# Nanobody substitutions against an LTXXQ motif family protein

The target, an LTXXQ motif family protein from Aquaspirillaceae: MHGRMMGHMHAAMDPAKVDARLDKLKSALKLSNGQQAGWQRYADFVREQAKQHREQFDKMREQTPPTRAPERMERMSEHMQLRMKSMEAMKDETRRFYDTLTDTQKTAFDQAMPQPRHGKR

The starting nanobody, numbered sequentially rather than by an antibody scheme: QVQLQESGGGLVQAGGSLRLSCAASGTIFRNKDRGWYRQAPGKEREFVATITYDGRAFYADSVKGRFTISRDNAKNTVYLQMNSLKPEDTAVYYCAVQYYTEGGSVYWGQGTQVTVSS

In silico complex, binder last:
Amino acid sequence: MHGRMMGHMHAAMDPAKVDARLDKLKSALKLSNGQQAGWQRYADFVREQAKQHREQFDKMREQTPPTRAPERMERMSEHMQLRMKSMEAMKDETRRFYDTLTDTQKTAFDQAMPQPRHGKR
Amino acid sequence: QVQLQESGGGLVQAGGSLRLSCAASGTIFRNKDRGWYRQAPGKEREFVATITYDGRAFYADSVKGRFTISRDNAKNTVYLQMNSLKPEDTAVYYCAVQYYTEGGSVYWGQGTQVTVSS
């Protein structure tokens, strides 16, 4: 049984939650027929990245945690490198799809994506 | 100019299979993604599958696991293997060339009828 904090992490990577976020985004974009293939490529990529992140998280949870500090740092460094590679791939696939959008659709995409902490206080 | 010729449509019982083909002629298709869309009577045309020039395939959720798209670049031909067909798959199937321009540009074929009887 996961706590509420762990539930939030798992919910973000949960397939049903990923699908719900994608459905909401698709509805907001109002894509033309000619944009549907690009959408499917993008959505499949997002689902695959979430699946890979869940699998890495589950694998890490099944392993005995390192008890010595240098080993914890090494394990953390390896995970960070995998996340950087994933972020670069996410950036590239997002740009590819984004460039097919009209200006109105780009605005909807920007509004639907989580942003760093800024804006309203 | 590019011409797309679909073939392989027809009547099939639910649970059956069909293989659609789309040969392209005329202008050279270099690095274009190819795909299939379909349109049922009274409904909007919807995406079915696309395959990149280097062979990666993407499918609409409604056909995943049942349909397989493939391409033979030497013959400039794309195939759609449709298994486990359902009456809901009844539609005119259009071969497509995907251009991925702003707003989405697609060059369509003439279409081939697929009818799945219950």

No binding measurements were used here, and every structure and outcome is a computed prediction.

Step 1. G104K was predicted to bind far more weakly than the starting design, which remained the parent sequence. G104, in the binder's CDR3 loop, had only grazed target G34, Q35 and T100, and with lysine there the nanobody could not be placed reliably on the target. Glycine has no side chain and can adopt backbone angles that other residues resist. A long, charged replacement may therefore have crowded the interface or reshaped the loop.

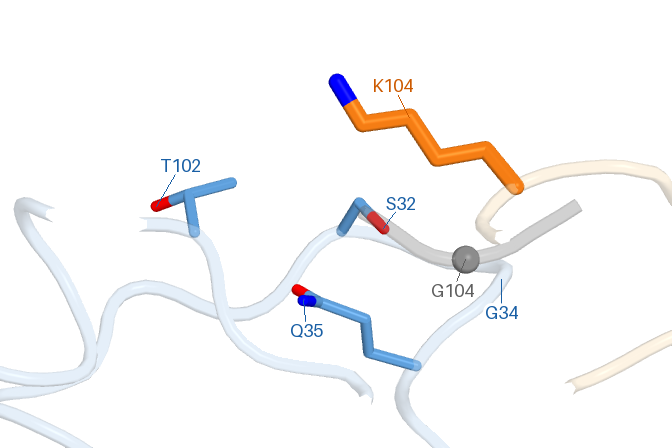
G104K laid onto the parent's pose near target S32, G34, Q35 and T102, with the old side chain gray, the new one orange and target residues blue. Each close-up shows one of several predicted models, with close polar atoms joined by dashes; only those that persist from model to model count as bonds in the text.

Step 2. T50E/Y100I/G104D scored far below the parent sequence and was dropped. In the parent, CDR2 residue T50 rested against target A37, while CDR3 residue Y100 lay across target A37, G38 and T100. The variant had no dependable bound structure. A charged glutamate is a poor partner for an alanine methyl group, isoleucine lacks tyrosine's flat ring, and G104 had again been replaced. Any of these could have contributed.

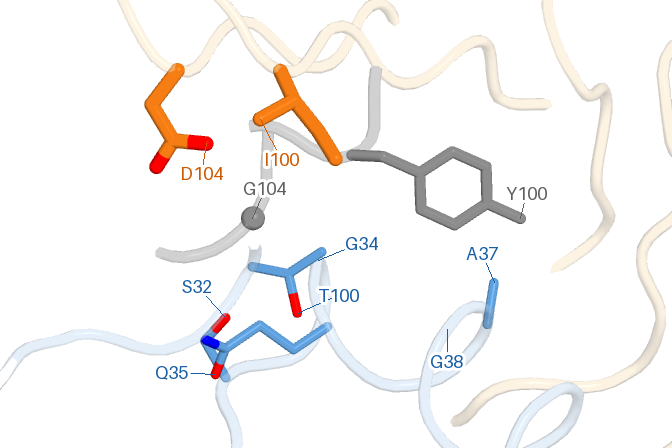
Y100I and G104D laid onto the parent's pose, with target S32, G34, Q35, A37, G38 and T100.

Step 3. Y59N/T101W brought a large predicted loss and was set aside. The binder's Y59, in CDR2, had hydrogen-bonded through its backbone to target Q40, and its T101, in CDR3, had just brushed target T100. No convincing complex emerged for the variant. Asparagine has the same backbone groups as tyrosine, so the old contacts offered no simple explanation, although either substitution might have disturbed the shape of its loop.

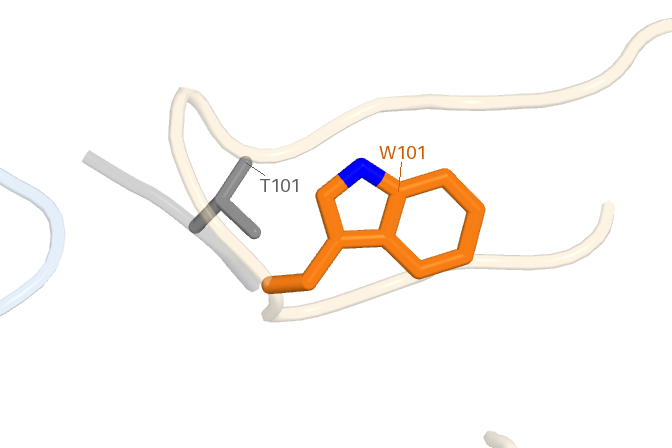
T101W laid onto the parent's pose, with no target residue near enough to be drawn.

Step 4. Y100L/V106R was predicted to impair binding severely, and the parent sequence stayed. The pair removed the ring that covered target A37, G38 and T100, along with the CDR3 valine that sat against target G34. The variant's position on the target was uncertain. Glycine and alanine leave a helix surface shallow and its backbone exposed, so a long, charged arginine may have suited that spot poorly. Its effect could not be separated from that of the leucine.

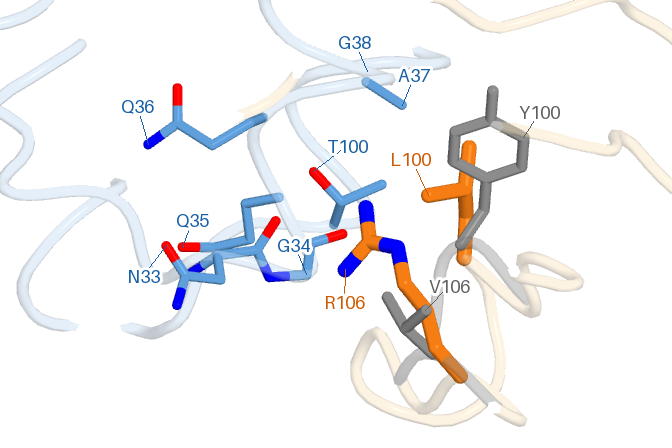
Y100L and V106R laid onto the parent's pose, beside target N33 through G38 and T100.

Step 5. T101I scored about level with the parent sequence and was not kept. Threonine had made only glancing contact with target T100, and isoleucine made similarly light contact with target D99 and T100. Nearby, the binder's Y100 gained contact with target R96. Its E102 formed a backbone-to-backbone hydrogen bond with target D99 and was no longer close to the like charge of target D103. These shifts brought no net gain, suggesting that a peripheral position could accept another beta-branched residue with little consequence.

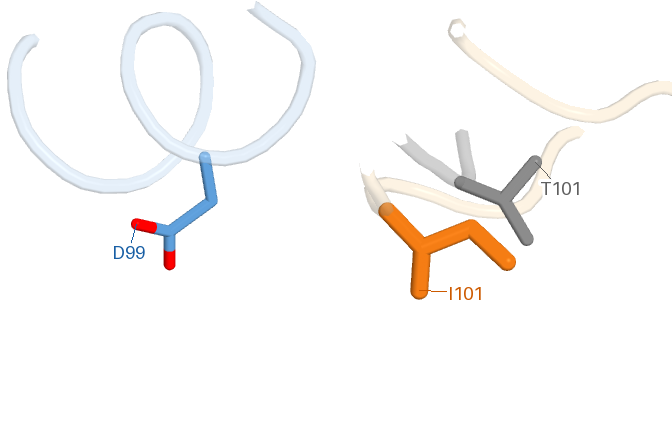
T101I with target D99.

Step 6. Y59F/G103Y was predicted to bind much more weakly and was discarded. The backbone of the binder's G103, in CDR3, had hydrogen-bonded to target S32 and to the backbone of target T100, while Y59 had bonded to target Q40. The variant gave no trustworthy binding geometry. Y59F removed only a hydroxyl, whereas G103Y put a large ring where the main chains of the partners met. That made G103Y the likelier cause, though the pair did not isolate it.

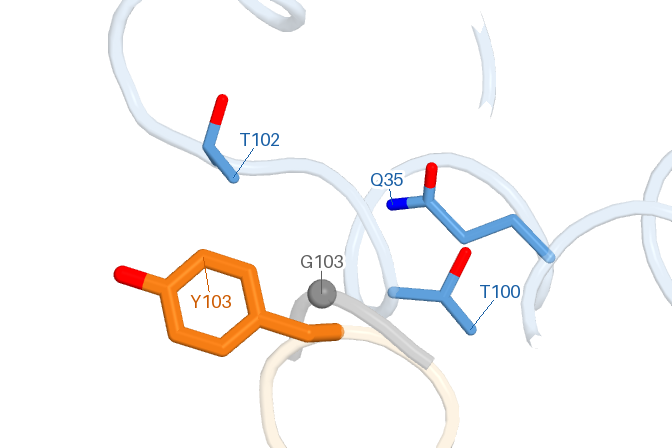
G103Y with target Q35, T100 and T102.

Step 7. Y59I/G104T fell far below the parent sequence in predicted binding and was not carried forward. The backbone bond from Y59 to target Q40 and the light contacts of G104 with target G34, Q35 and T100 gave way to an unresolved placement. Both new residues branch close to the backbone and restrict its shape. The result agreed with the sensitivity of G104 in step 1, but Y59I might also have contributed.

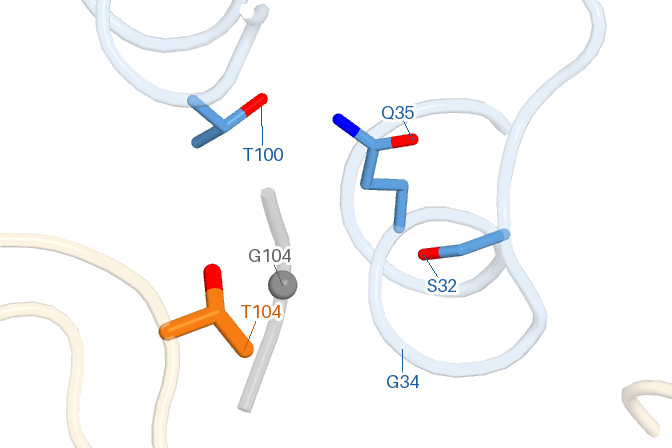
G104T laid onto the parent's pose, near target S32, G34, Q35 and T100.

Step 8. Y100G gave a plain predicted loss, leaving the parent sequence unchanged. Tyrosine had covered target A37, G38 and T100, whereas glycine kept no consistent contact. The binder's Q98 also lost its hydrogen bond to the backbone of target G34, and its E102 left target T102. Binder R56 moved away from the like-charged target R41, but that did not compensate. A side chain at position 100 probably helped to hold CDR3 in place as well as to cover the target.

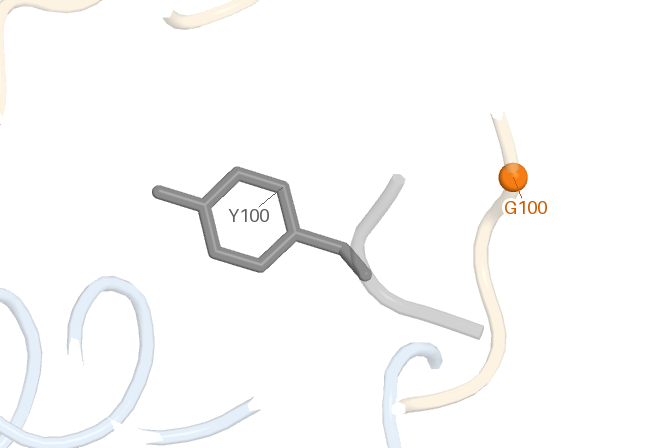
Y100G with the old binder laid onto the new pose, and no target residue close enough to be drawn.

Step 9. Q98I/E102P was predicted to bind more tightly and became the parent sequence. In CDR3, isoleucine gave up the hydrogen bond from Q98 to the backbone of target G34 but kept the contact with target A37, a natural partner for a nonpolar side chain. Glutamate had lain against target T102 and near the negatively charged D103, while proline only skimmed target D99, T100 and L101. Framework residue Y37 gained packing against target N33, and the binder's Y100 lost contact with target G38. Better nonpolar contact, relief of charge repulsion and a stiffer loop were all plausible causes, so neither substitution could take the credit alone.

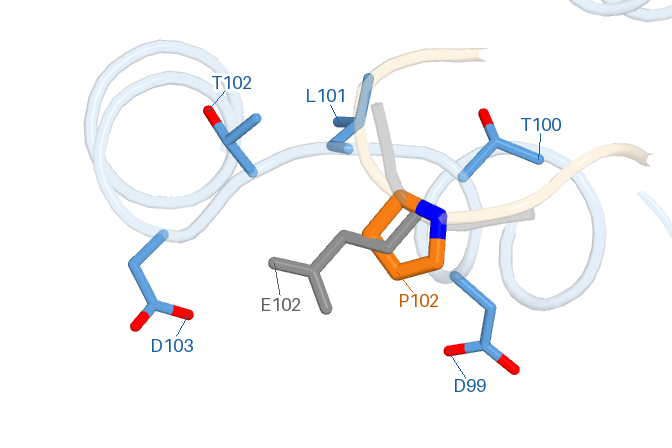
E102P with target D99, T100, L101, T102 and D103.

Step 10. G104Y was predicted to impair binding greatly and was rejected. Glycine had sat lightly against target S32, G34, Q35 and T100. Tyrosine instead met target M60, P65, P66 and R75, because the nanobody had taken up a different pose. These new contacts thus came at the expense of the original arrangement. As with lysine, the likely explanation was that the loop at the original site could not accommodate the side chain.

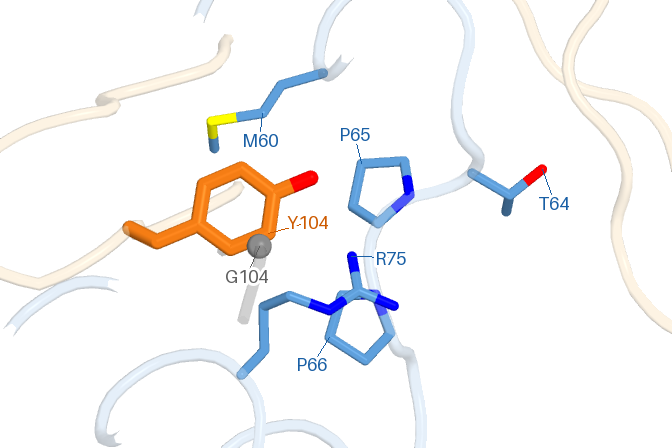
G104Y with the old binder laid onto the new pose, near target M60, T64, P65, P66 and R75.

Step 11. F58S/G103N left predicted binding essentially unchanged, so the parent sequence was retained. In CDR2, F58 had lain against target R41 and D44, while serine contacted target Q40 and hydrogen-bonded to D44. The binder's N103 kept the backbone bond to target T100 but lost the one to target S32. Elsewhere, binder D33 formed a salt bridge with target R41, binder T52 also reached R41, and binder Y37 hydrogen-bonded to the backbone of target A37. Against this, Y37 lost its packing on target N33, and framework K64 lost its salt bridge with target D44. The gains and losses appeared to cancel.

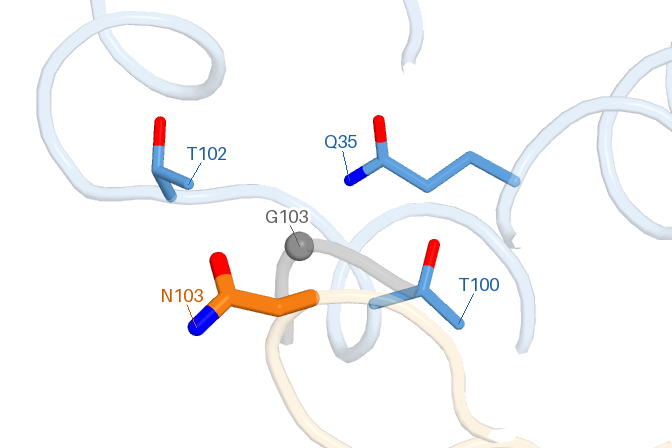
G103N with target Q35, T100 and T102.

Step 12. G103T scored far below the parent sequence and was not adopted. The backbone hydrogen bonds to target S32 and T100 disappeared, and threonine made no lasting contact. New packing of binder Y100 against target G38 and of binder P102 against target T100 did not make up for this. Asparagine adopts glycine-like backbone angles more readily than threonine or tyrosine does. A need for such angles would fit this result and those of steps 6 and 11.

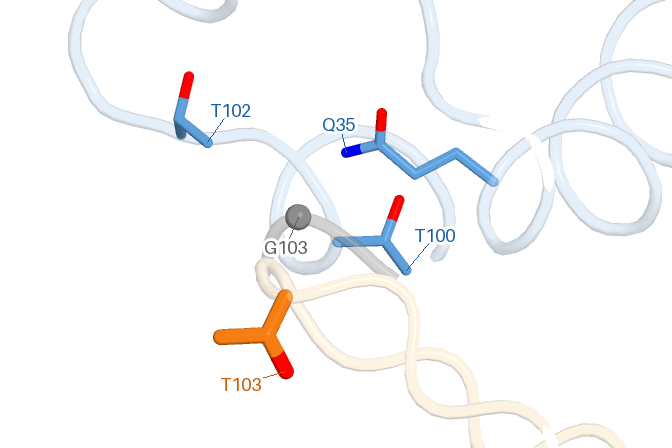
G103T with target Q35, T100 and T102.

Step 13. I98D/P102E produced a large predicted loss and was dropped. The binder's I98 had rested on target A37 and its P102 had lightly touched target D99, T100 and L101, but the variant could not be positioned with confidence. Glutamate at 102 had been compatible with a bound pose in the starting design, which cast more suspicion on aspartate at 98. Burying a charge against alanine would be costly, although restoring an acid near target D103 may have added to the loss.

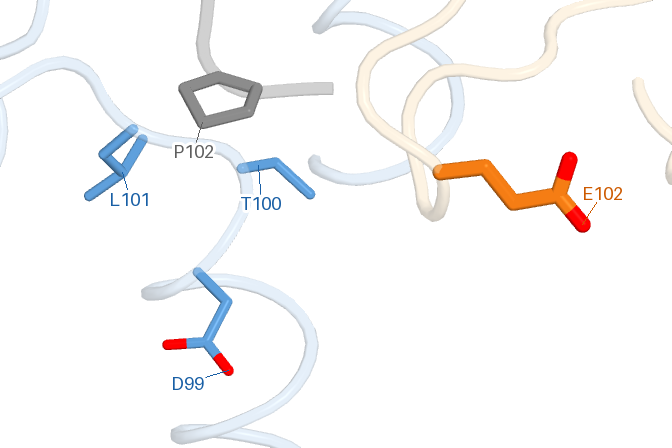
P102E laid onto the parent's pose, with target D99, T100 and L101.

Step 14. F58I was predicted to bind more weakly, and the parent sequence stood. Phenylalanine had contacted target R41 and D44, whereas isoleucine contacted Q40 and R41. The binder's T50 also lost target A37, and its Y59 lost the backbone bond to target Q40. Being nonpolar was evidently not enough at position 58. The ring, and the serine of step 11, had each engaged target D44, so the loss may have reflected a failure to reach that residue and a resulting shift of CDR2.

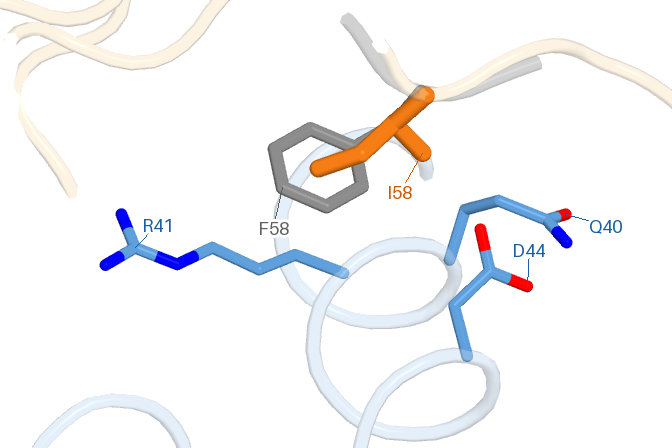
F58I with target Q40, R41 and D44.

Step 15. Y100H gave a predicted gain and was carried forward as the parent sequence. In the outgoing parent, tyrosine had packed against target T100, while histidine made only light contact with target A37, G38 and T100. The contacts did not explain the improvement. Given the loss with glycine, one possibility was that a smaller ring still supported CDR3 while fitting more easily against the target.

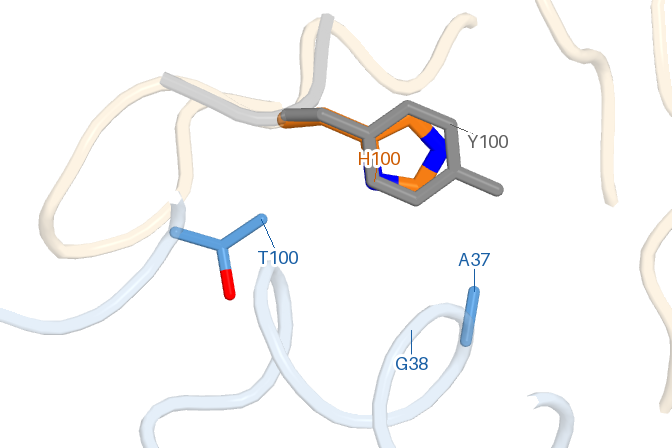
Y100H with target A37, G38 and T100.

Step 16. P102S scored much the same as the parent sequence and was not retained. Proline had grazed target D99 through T102, and serine formed a hydrogen bond to the backbone of target L101, in the loop just beyond a helix. Proline's rigidity therefore seemed dispensable, or else the new bond made up for it. Both residues are small and uncharged, which may suit a position near target D103.

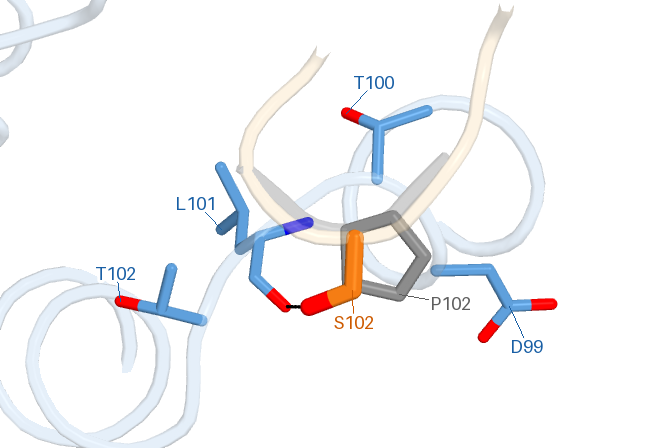
P102S with target D99, T100, L101 and T102.

Step 17. Y53V/F58Y/T101I was predicted to improve binding and became the parent sequence. CDR2 position 53 made no persistent target contact before or after, and position 101 still only brushed target T100. The binder's Y58 kept the ring's contacts with target R41 and D44 and added Q40, while its V106 lost contact with target G34. A ring with a polar hydroxyl plausibly suited this polar stretch of helix, and T101I alone had been neutral in an earlier parent. F58Y was thus a reasonable candidate for the gain, but it was never tested alone.

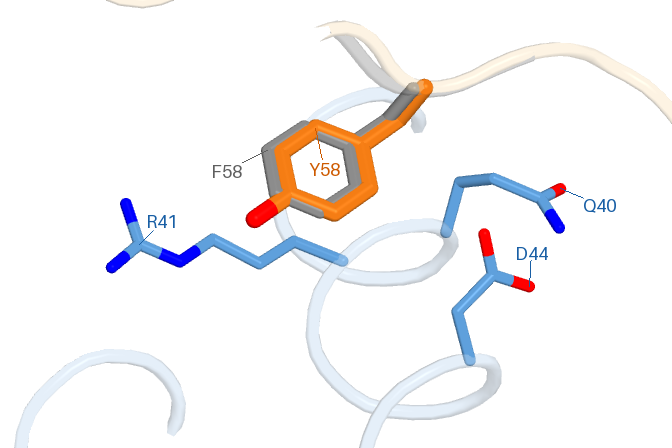
F58Y with target Q40, R41 and D44.

The best design overall carried Y53V/F58Y/Q98I/Y100H/T101I/E102P. It scored far above the starting design and had a confidently predicted interface.

Its sequence was: QVQLQESGGGLVQAGGSLRLSCAASGTIFRNKDRGWYRQAPGKEREFVATITVDGRAYYADSVKGRFTISRDNAKNTVYLQMNSLKPEDTAVYYCAVIYHIPGGSVYWGQGTQVTVSS

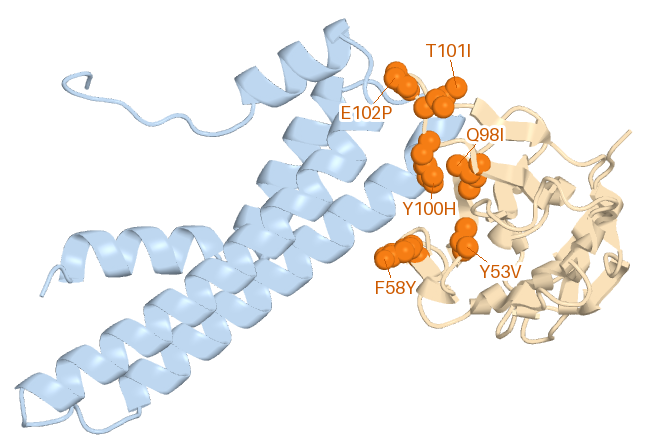
The whole final complex, with the target pale blue, the binder pale orange and the side chains that differ from the start as orange spheres.

The predictions favored a binder that covered the target helix from N33 to D44 while bringing the CDR3 backbone against target S32 and T100. In the best design, binder Y37 and W108 met target N33, F47 lay on target Q36, A37 and Q40, the Y59 backbone bonded to target Q40, and K64 formed a salt bridge with target D44. None of these binder residues was varied alone. Binder R56 and K64 still sat near the like charges of target R41 and R47, respectively.

Around target A37, the predictions favored uncharged binder side chains, with threonine at 50 and isoleucine at 98. Position 58 did best with an aromatic ring reaching target R41 and D44, and position 100 with histidine. Position 102 accepted proline or serine, and position 101 threonine or isoleucine. Glycine was the safest choice at 103 and 104, although asparagine at 103 was tolerated alongside F58S.

The clearest things to avoid were replacing G104, putting threonine at 103 or isoleucine at 58, and removing the side chain at 100. Acidic residues facing target A37 or D103 also looked unfavorable, though that evidence came only from combined substitutions.